# A nanobody against the growth inhibitor PemK

The target is the bacterial growth inhibitor PemK: MRRGDIILCALQGDYGKPRPAVVVQTDIVNETHESITLCPLTTHLIDASLFRISILPGKQSGLKQTSQVMVDKITSQKRVKLREKIGELTIDQLKKINAALRFWQDLN

The starting nanobody, numbered sequentially along its chain: QVQLVESGGGLVQPGGSLRLSCAASGFTLSDYGMSWVRQAPGEGFEWVSSIDIDGTTEDGDSAKGRFTTSRDDAKNTLYLQMSNLQPEDTGVYYCATDDDYHLDRESSSWGQGTQVTVSS

Computed backbone of the complex, before any changes:
């Protein structure tokens, strides 16, 4: 499991259906930490490119529909609750996620 | 006006069957992924079953092999056929669009639900 992977996960505060989410945690701890920090994906698209990053469906992403990574809904989940990897972000998409995280959390 | 109205619940004996309906108005049901969700008294919500926009279904662990989700596009209606019902299946059953829900329950779009009670 690596940063930028798209995985299925049942998220807290939801009703337990596994949904796509992006791994945003540092790779250094991904194999040993009990929890994984994630940004969920939604098919409810909004015009908010500073913190909602659009991802097209296809083999690269593993998505069936155009979705947005919800940086504003960053969360964590227990490692044991993660399901399979379905795809991954491109390098350019991950750069956009990094910028959105800096914006949302007001970092340097 | 957009509405989802669940119906078809009732009292049934263990081992019995029910067919739940979810009538959609104000939008085209087949344009969205749809889910059945249930809540037992004093419990959280539990995902039961889903149908994707391409018609592919997926079931939660507790429903697998016993419940069937289907859709009638001409009637704009979602169905849940339940068989071999057990007391653990008791709860309020809701239908919801998959594209509208957040991790925050306050923004979920689903109706008032239909009660299913499985009791001797």
């Amino acid at each position: 499991m690596r940063r930028g992977d798209i995985i299925l996960c049942a998220l807290q505060g939801d009703y337990g259906k596994p949904r796509p989410a992006v791994v945003v945690q540092t790779d250094i701890v991904n194999e040993t930490h009990e929890s994984i920090t994630l940004c969920p994906l939604t098919t409810h698209l909004i015009d908010a490119s500073l913190f909602r990053i659009s991802i097209l469906p296809g083999k690269q992403s593993g998505l069936k529909q155009t979705s947005q990574v919800m940086v504003d809904k960053i969360t964590s989940q227990k490692r044991v609750k993660l399901r399979e990897k379905i795809g991954e972000l491109t390098i350019d998409q991950l750069k956009k996620i990094n910028a959105a995280l800096r914006f949302w959390q007001d970092l340097n | 006006q957009v509405q989802l109205v669940e119906s078809g619940g009732g009292l049934v004996q263990p081992g019995g069957s029910l067919r739940l309906s979810c009538a959609a108005s104000g939008f085209t049901l087949s344009d969205y992924g749809m889910s059945w969700v249930r809540q037992a008294p004093g419990e959280g919500f539990e995902w039961v079953s889903s149908i994707d926009i391409d018609g592919t279904t997926e079931d939660g662990d507790s429903a697998k092999g016993r419940f069937t989700t289907s859709r009638d596009d001409a009637k704009n209606t979602l169905y849940l056929q339940m068989s071999n019902l057990q007391p653990e299946d008791t709860g309020v059953y809701y239908c919801a669009t998959d594209d509208d829900y957040h991790l925050d329950r306050e923004s979920s779009s689903w109706g008032q639900g239909t009660q299913v009670t499985v009791s001797s």

All structures and effects on binding described here are computational predictions, not measurements.

## Around the target's Y15 and K17

The first step is S35→D + I53→V. In the binder's CDR1, S35 hydrogen-bonds to and rests against the target's Y15, while I53 in CDR2 lies against the target's Q65. Predicted binding is essentially unchanged, so the starting design remains the incumbent, the best design so far. D35 keeps the Y15 contacts and adds salt bridges to the target's K17 and R19, V53 still meets Q65, and the binder's H102 gains hydrogen bonds to Y15 and R19. The cost of stripping water from a carboxylate may offset these gains.

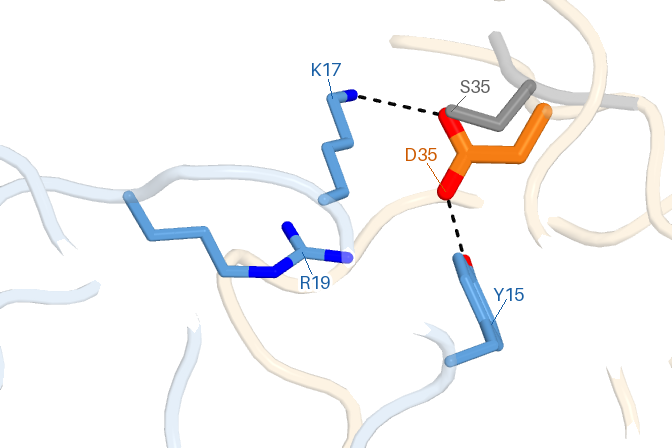
S35→D beside the target's Y15, K17 and R19, with the old side chain gray, the new one orange and target residues blue. Each close-up shows one of several predicted models, with close polar atoms joined by dashes; the text goes by what most predictions agree on, which may be fewer bonds.

Next comes S50→D + D100→E. S50 in CDR2 hydrogen-bonds to the target's K17, and D100 in CDR3 only grazes the target's H44. The variant scores below the incumbent and is dropped. The model cannot place it reliably, so no new contacts explain the loss.

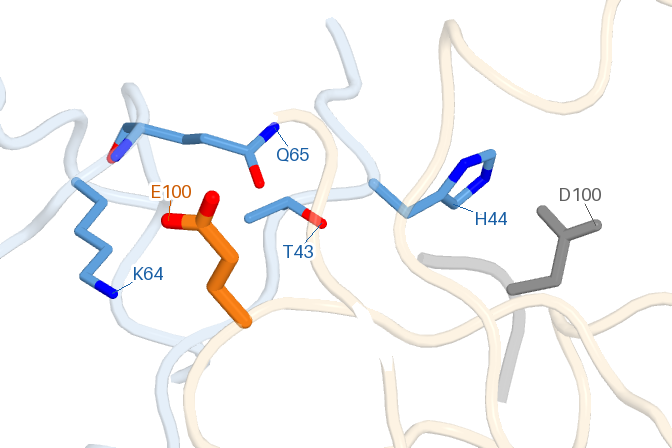
D100→E, overlaid on the incumbent's pose, with the target's T43, H44, K64 and Q65.

In G33→W + D99→E, the CDR1 glycine has no steady partner, and the CDR3 aspartate brushes the target's T43 and H44. The modelled interaction gets stronger, and this design becomes the incumbent. W33 only skims the target's K17 and Q65, while E99 makes a backbone hydrogen bond to T43. Elsewhere, the binder's D54 and E58 form salt bridges with the target's K64 and R83, respectively, and S50 loses its bond to K17. A resettling of the whole interface may explain the gain, which cannot be assigned to either mutation alone.

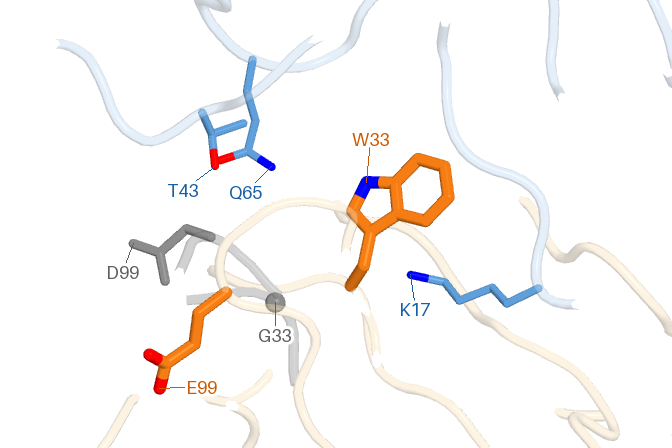
G33→W + D99→E with the target's K17, T43 and Q65.

## CDR3 between the target's D14 and T42

S35→L + D100→S replaces two polar residues. S35 now merely brushes the target's K17, whereas D100 sits against the target's T42 and hydrogen-bonds to it and to the backbone of T43. Predicted binding is sharply reduced, and the pair is discarded. No dependable pose emerges. Serine may be too short to keep the aspartate's bonds, or leucine may suit the lysine's polar surroundings poorly.

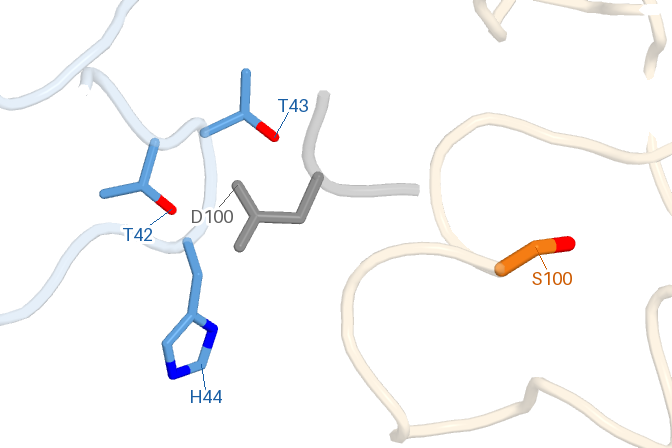
D100→S, superimposed on the incumbent's pose, near the target's T42, T43 and H44.

The following step is S50→D + Y101→H. S50 has only a faint contact with the target's K17. Y101 in CDR3 lies across the target's R19, P20, L41, T42, T43 and S67, and hydrogen-bonds to S67. This variant is expected to be a much weaker binder and is not kept. Its placement is uncertain. Histidine plausibly cannot fill the tyrosine's site, although S50→D also appeared in an earlier loss and may share responsibility.

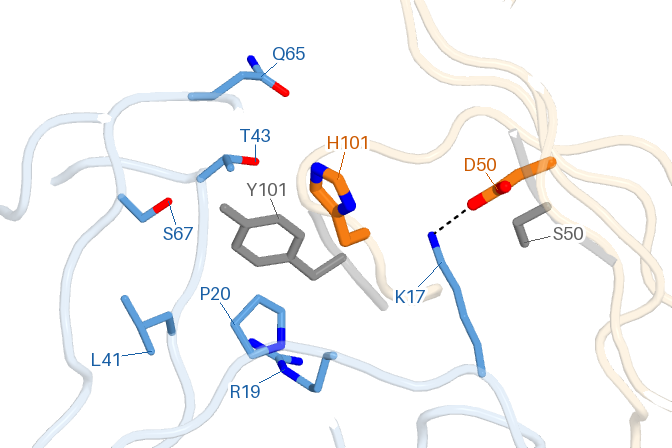
S50→D + Y101→H with the target's K17, R19, P20, L41, T43, Q65 and S67.

D100→Q + L103→Q alters two CDR3 positions. D100 holds the target's T42 and T43, while L103 leans on the target's Y15 and K17 and makes a backbone hydrogen bond to D14. The design underperforms badly in silico and is set aside. The model finds no convincing arrangement for it. Glutamine removes the charge at one position and nonpolar surface at the other, and either could matter.

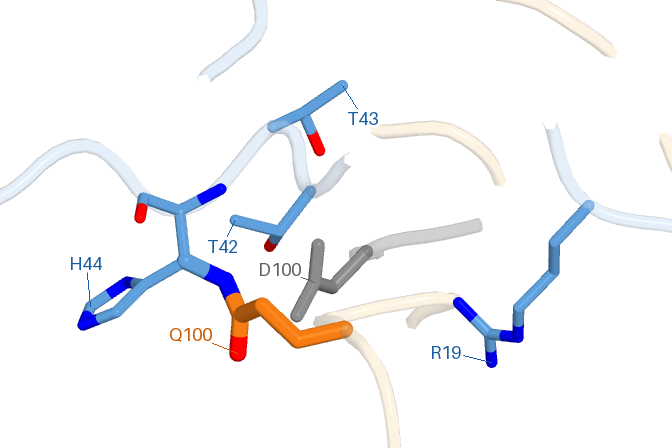
D100→Q with the target's R19, T42, T43 and H44.

Further along CDR3 lies H102→N + R105→Y. H102 hydrogen-bonds to the target's D14, and R105 now just grazes the target's Y15. The modelled interaction gets weaker, so the incumbent stays. N102 preserves the D14 bond, but Y105 finds no lasting partner. The binder's L103 loses its backbone bond to D14 and its D54 no longer nestles against the target's K64, suggesting a disturbance that spreads beyond the mutated residues.

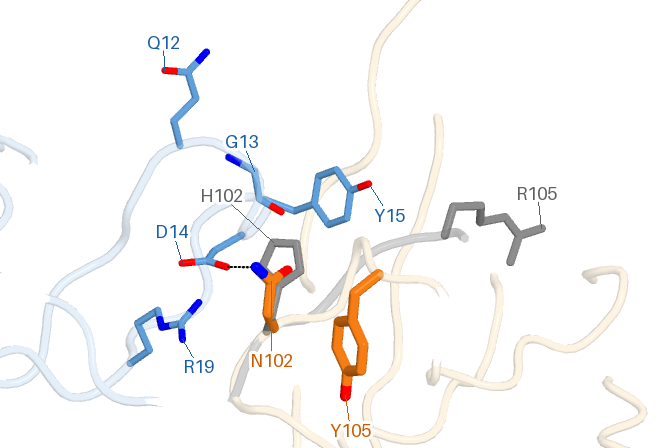
H102→N + R105→Y with the target's Q12, G13, D14, Y15 and R19.

## CDR2 and CDR3 across the target's face

I53→W + E58→Y changes two CDR2 residues. I53 rests on the target's Q65. E58 forms a salt bridge with the target's R83 but also sits near the like-charged E84. The variant outperforms the incumbent in silico and replaces it. W53 covers the target's K64 as well as Q65, Y58 settles against the target's L8, and the binder's D98 now lies against K17. The rings probably bury more nonpolar surface, and removing the repulsion from E84 may compensate for the lost salt bridge. Their separate contributions are unknown.

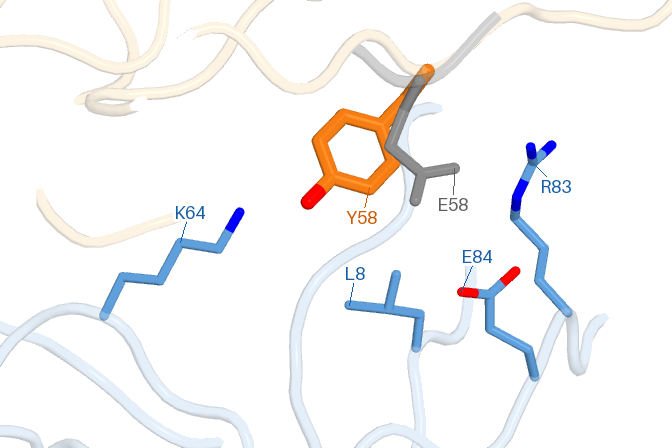
E58→Y with the target's L8, K64, R83 and E84.

H102→A + D104→S trims two CDR3 side chains, the first hydrogen-bonded to the target's D14 and the second in marginal contact with its Y15. The result scores level with the incumbent, which is retained. A102 only brushes the target's D14 and R19, S104 stays at the fringe of Y15, and the binder's W33 gains contact with the target's K17. The histidine's bond appears dispensable, at least in this combination.

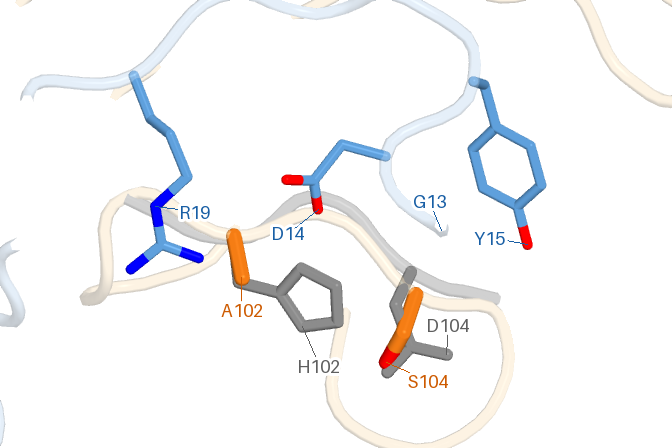
H102→A + D104→S with the target's G13, D14, Y15 and R19.

In D59→N + Y101→W, the CDR2 aspartate starts with a backbone hydrogen bond to the target's R83. Y101 occupies its broad site, bonding to the target's S67 and, through the backbone, to K17. Predicted binding is greatly reduced, and neither mutation is kept. N59 makes only slight contact with R83. W101 retains the K17 bond and the contacts with the target's R19 and P20 but loses L41, T42, T43 and S67. The larger ring probably fits poorly, though the lost R83 bond may also count.

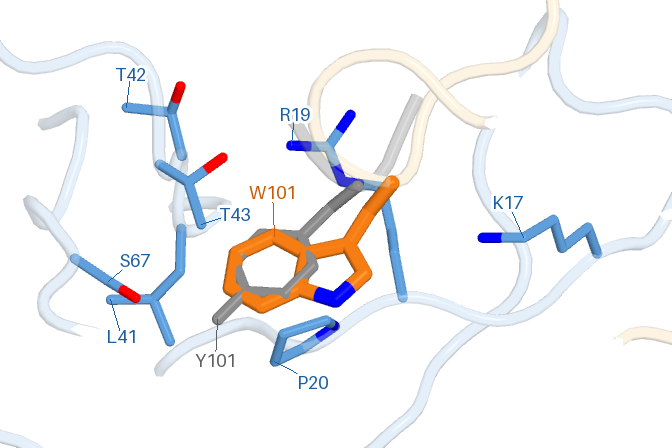
Y101→W with the target's K17, R19, P20, L41, T42, T43 and S67.

## The target's K64 and K17 and their surroundings

D54→E + D104→M changes a CDR2 aspartate that lies against the target's K64 in a salt bridge, and a CDR3 aspartate that skims the target's Y15. The variant scores far below the incumbent and is abandoned. It has no trustworthy pose. Since glutamate keeps the charge, side-chain length may matter at position 54, but the methionine could equally be responsible.

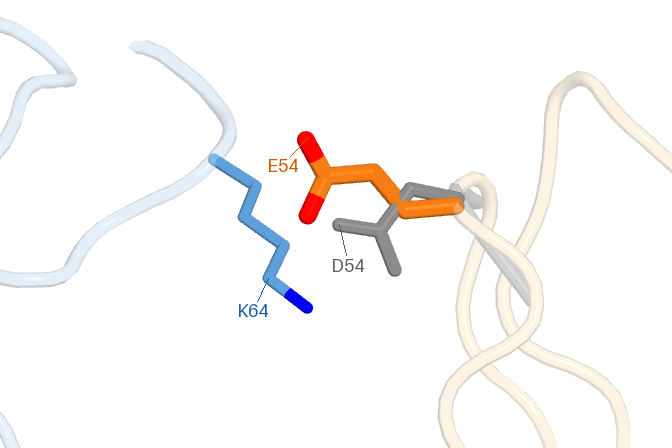
D54→E, laid over the incumbent's pose, beside the target's K64.

With D98→F + D100→Y, aromatic rings replace two CDR3 aspartates. D98 lies along the target's K17 and pairs with its charge, while D100 hydrogen-bonds to the target's T42 and touches H44. The modelled interaction gets much weaker, leaving the incumbent in place. No reliable complex is predicted. Bulky, uncharged rings are likely poor substitutes where short carboxylates meet polar partners.

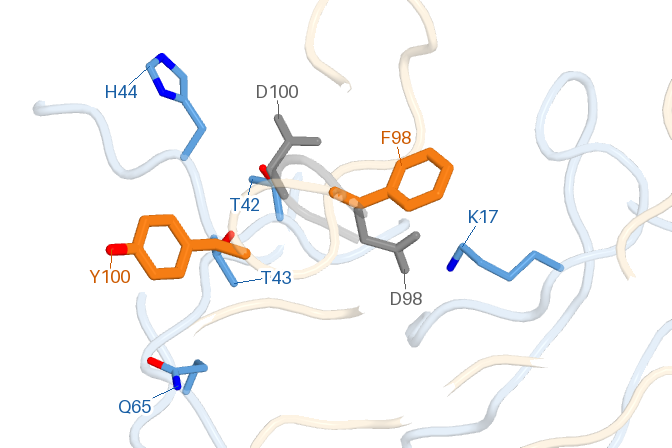
D98→F + D100→Y, overlaid on the incumbent's pose, with the target's K17, T42, T43, H44 and Q65.

D54→S + Y101→N shortens both the partner of the target's K64 and the tyrosine that spans the target's R19, P20 and L41 to T43. This design is expected to be a far weaker binder and goes no further. The model cannot settle on how it sits. Serine cannot form a salt bridge and asparagine offers little of a ring's surface, so either change could explain the drop.

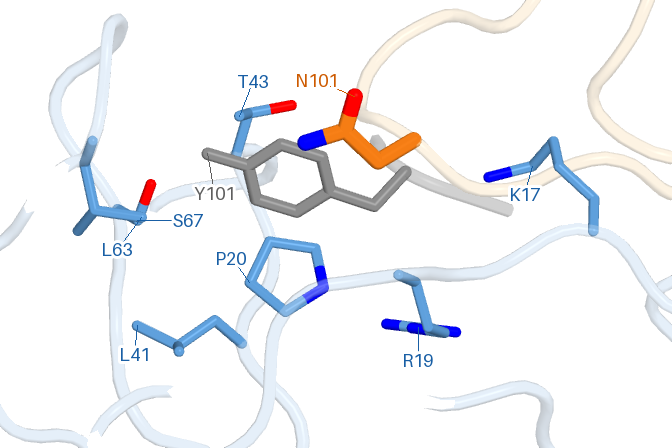
Y101→N, superimposed on the incumbent's pose, with the target's K17, R19, P20, L41, T43, L63 and S67.

S50→N + D98→S concerns two neighbors of the target's K17, which S50 grazes and D98 holds in a salt bridge. The pair underperforms in silico and is not adopted. N50 remains peripheral and S98 has no steady contact, although the binder's W33 gains one with the target's T43. The missing salt bridge is the likeliest cause.

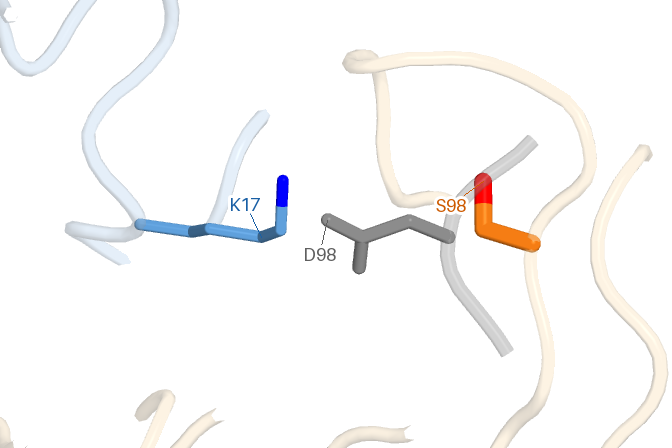
D98→S beside the target's K17.

In T56→D + Y101→F, both original residues make hydrogen bonds: T56 in CDR2 to the target's K64, and Y101 to the target's S67. Predicted binding is severely reduced, and the incumbent stands. D56 loses steady contact despite a charge complementary to lysine. F101 keeps the ring's packing and the backbone bond to the target's K17, but has no hydroxyl for S67. One or both of the lost hydrogen bonds probably matter a great deal.

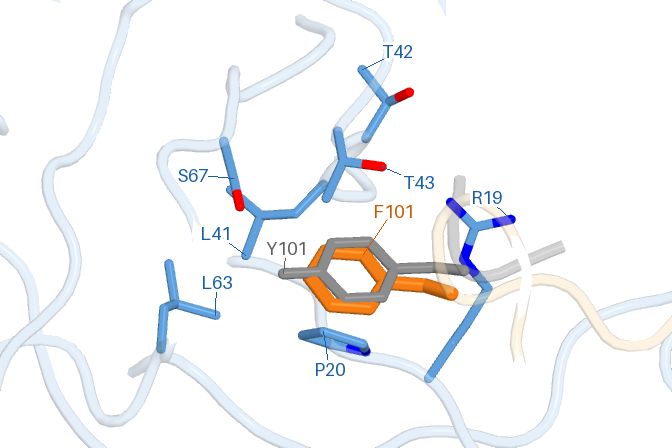
Y101→F with the target's R19, P20, L41, T42, T43, L63 and S67.

W33→F + H102→Y exchanges one ring for another at two sites. W33 lightly touches the target's P18, and H102 hydrogen-bonds to the target's D14. The variant scores far below the incumbent and is dropped. F33 lies against the target's K17, and Y102 contacts R19 instead of D14. The binder's D98 loses its packing against K17, and L103 its backbone bond to D14. Because alanine was tolerated at 102, the new rings more likely disturb their neighbors than simply cost the histidine's bond.

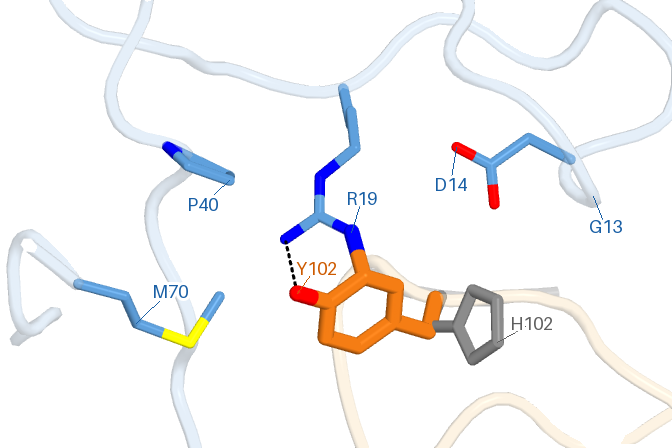
H102→Y with the target's G13, D14, R19, P40 and M70.

## The interface as a whole

The best design carries G33→W + D99→E and I53→W + E58→Y. It is expected to be a much stronger binder than the starting nanobody, though its modelled interface is only moderately confident.

Its sequence is: QVQLVESGGGLVQPGGSLRLSCAASGFTLSDYWMSWVRQAPGEGFEWVSSIDWDGTTYDGDSAKGRFTTSRDDAKNTLYLQMSNLQPEDTGVYYCATDEDYHLDRESSSWGQGTQVTVSS

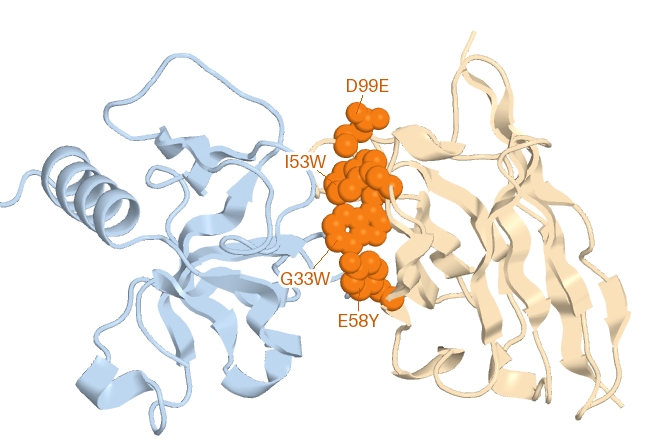
The final complex, with the target pale blue, the binder pale orange and side chains that differ from the start as orange spheres.

Since mutations came in pairs, the preferences at single positions are inferences. The predictions favor tyrosine at binder position 101, with its ring across the target's R19, P20 and L41 to T43 and a hydrogen bond to S67. Every variant with histidine, tryptophan, asparagine or phenylalanine there scores far lower.

They also favor short acidic side chains at the binder's 98 for the target's K17, at 100 for T42, and at 54 for K64, which the binder's D52 and T56 also engage. Aromatics at 53 and 58 suit the target's K64, Q65 and L8, and tryptophan at 33 is favored together with glutamate at 99. The target's Y15 rests against the binder's L103 and the framework aromatics F45, W47 and W110, though the framework trio is never varied.

The changes to avoid, by these predictions, are resizing or neutralizing the aspartates at 54, 98 and 100, replacing Y101, and possibly placing aspartate at 50 or a larger ring at 102. Small side chains at 102 and 104 appear tolerated, and extra salt bridges do not by themselves guarantee better predicted binding.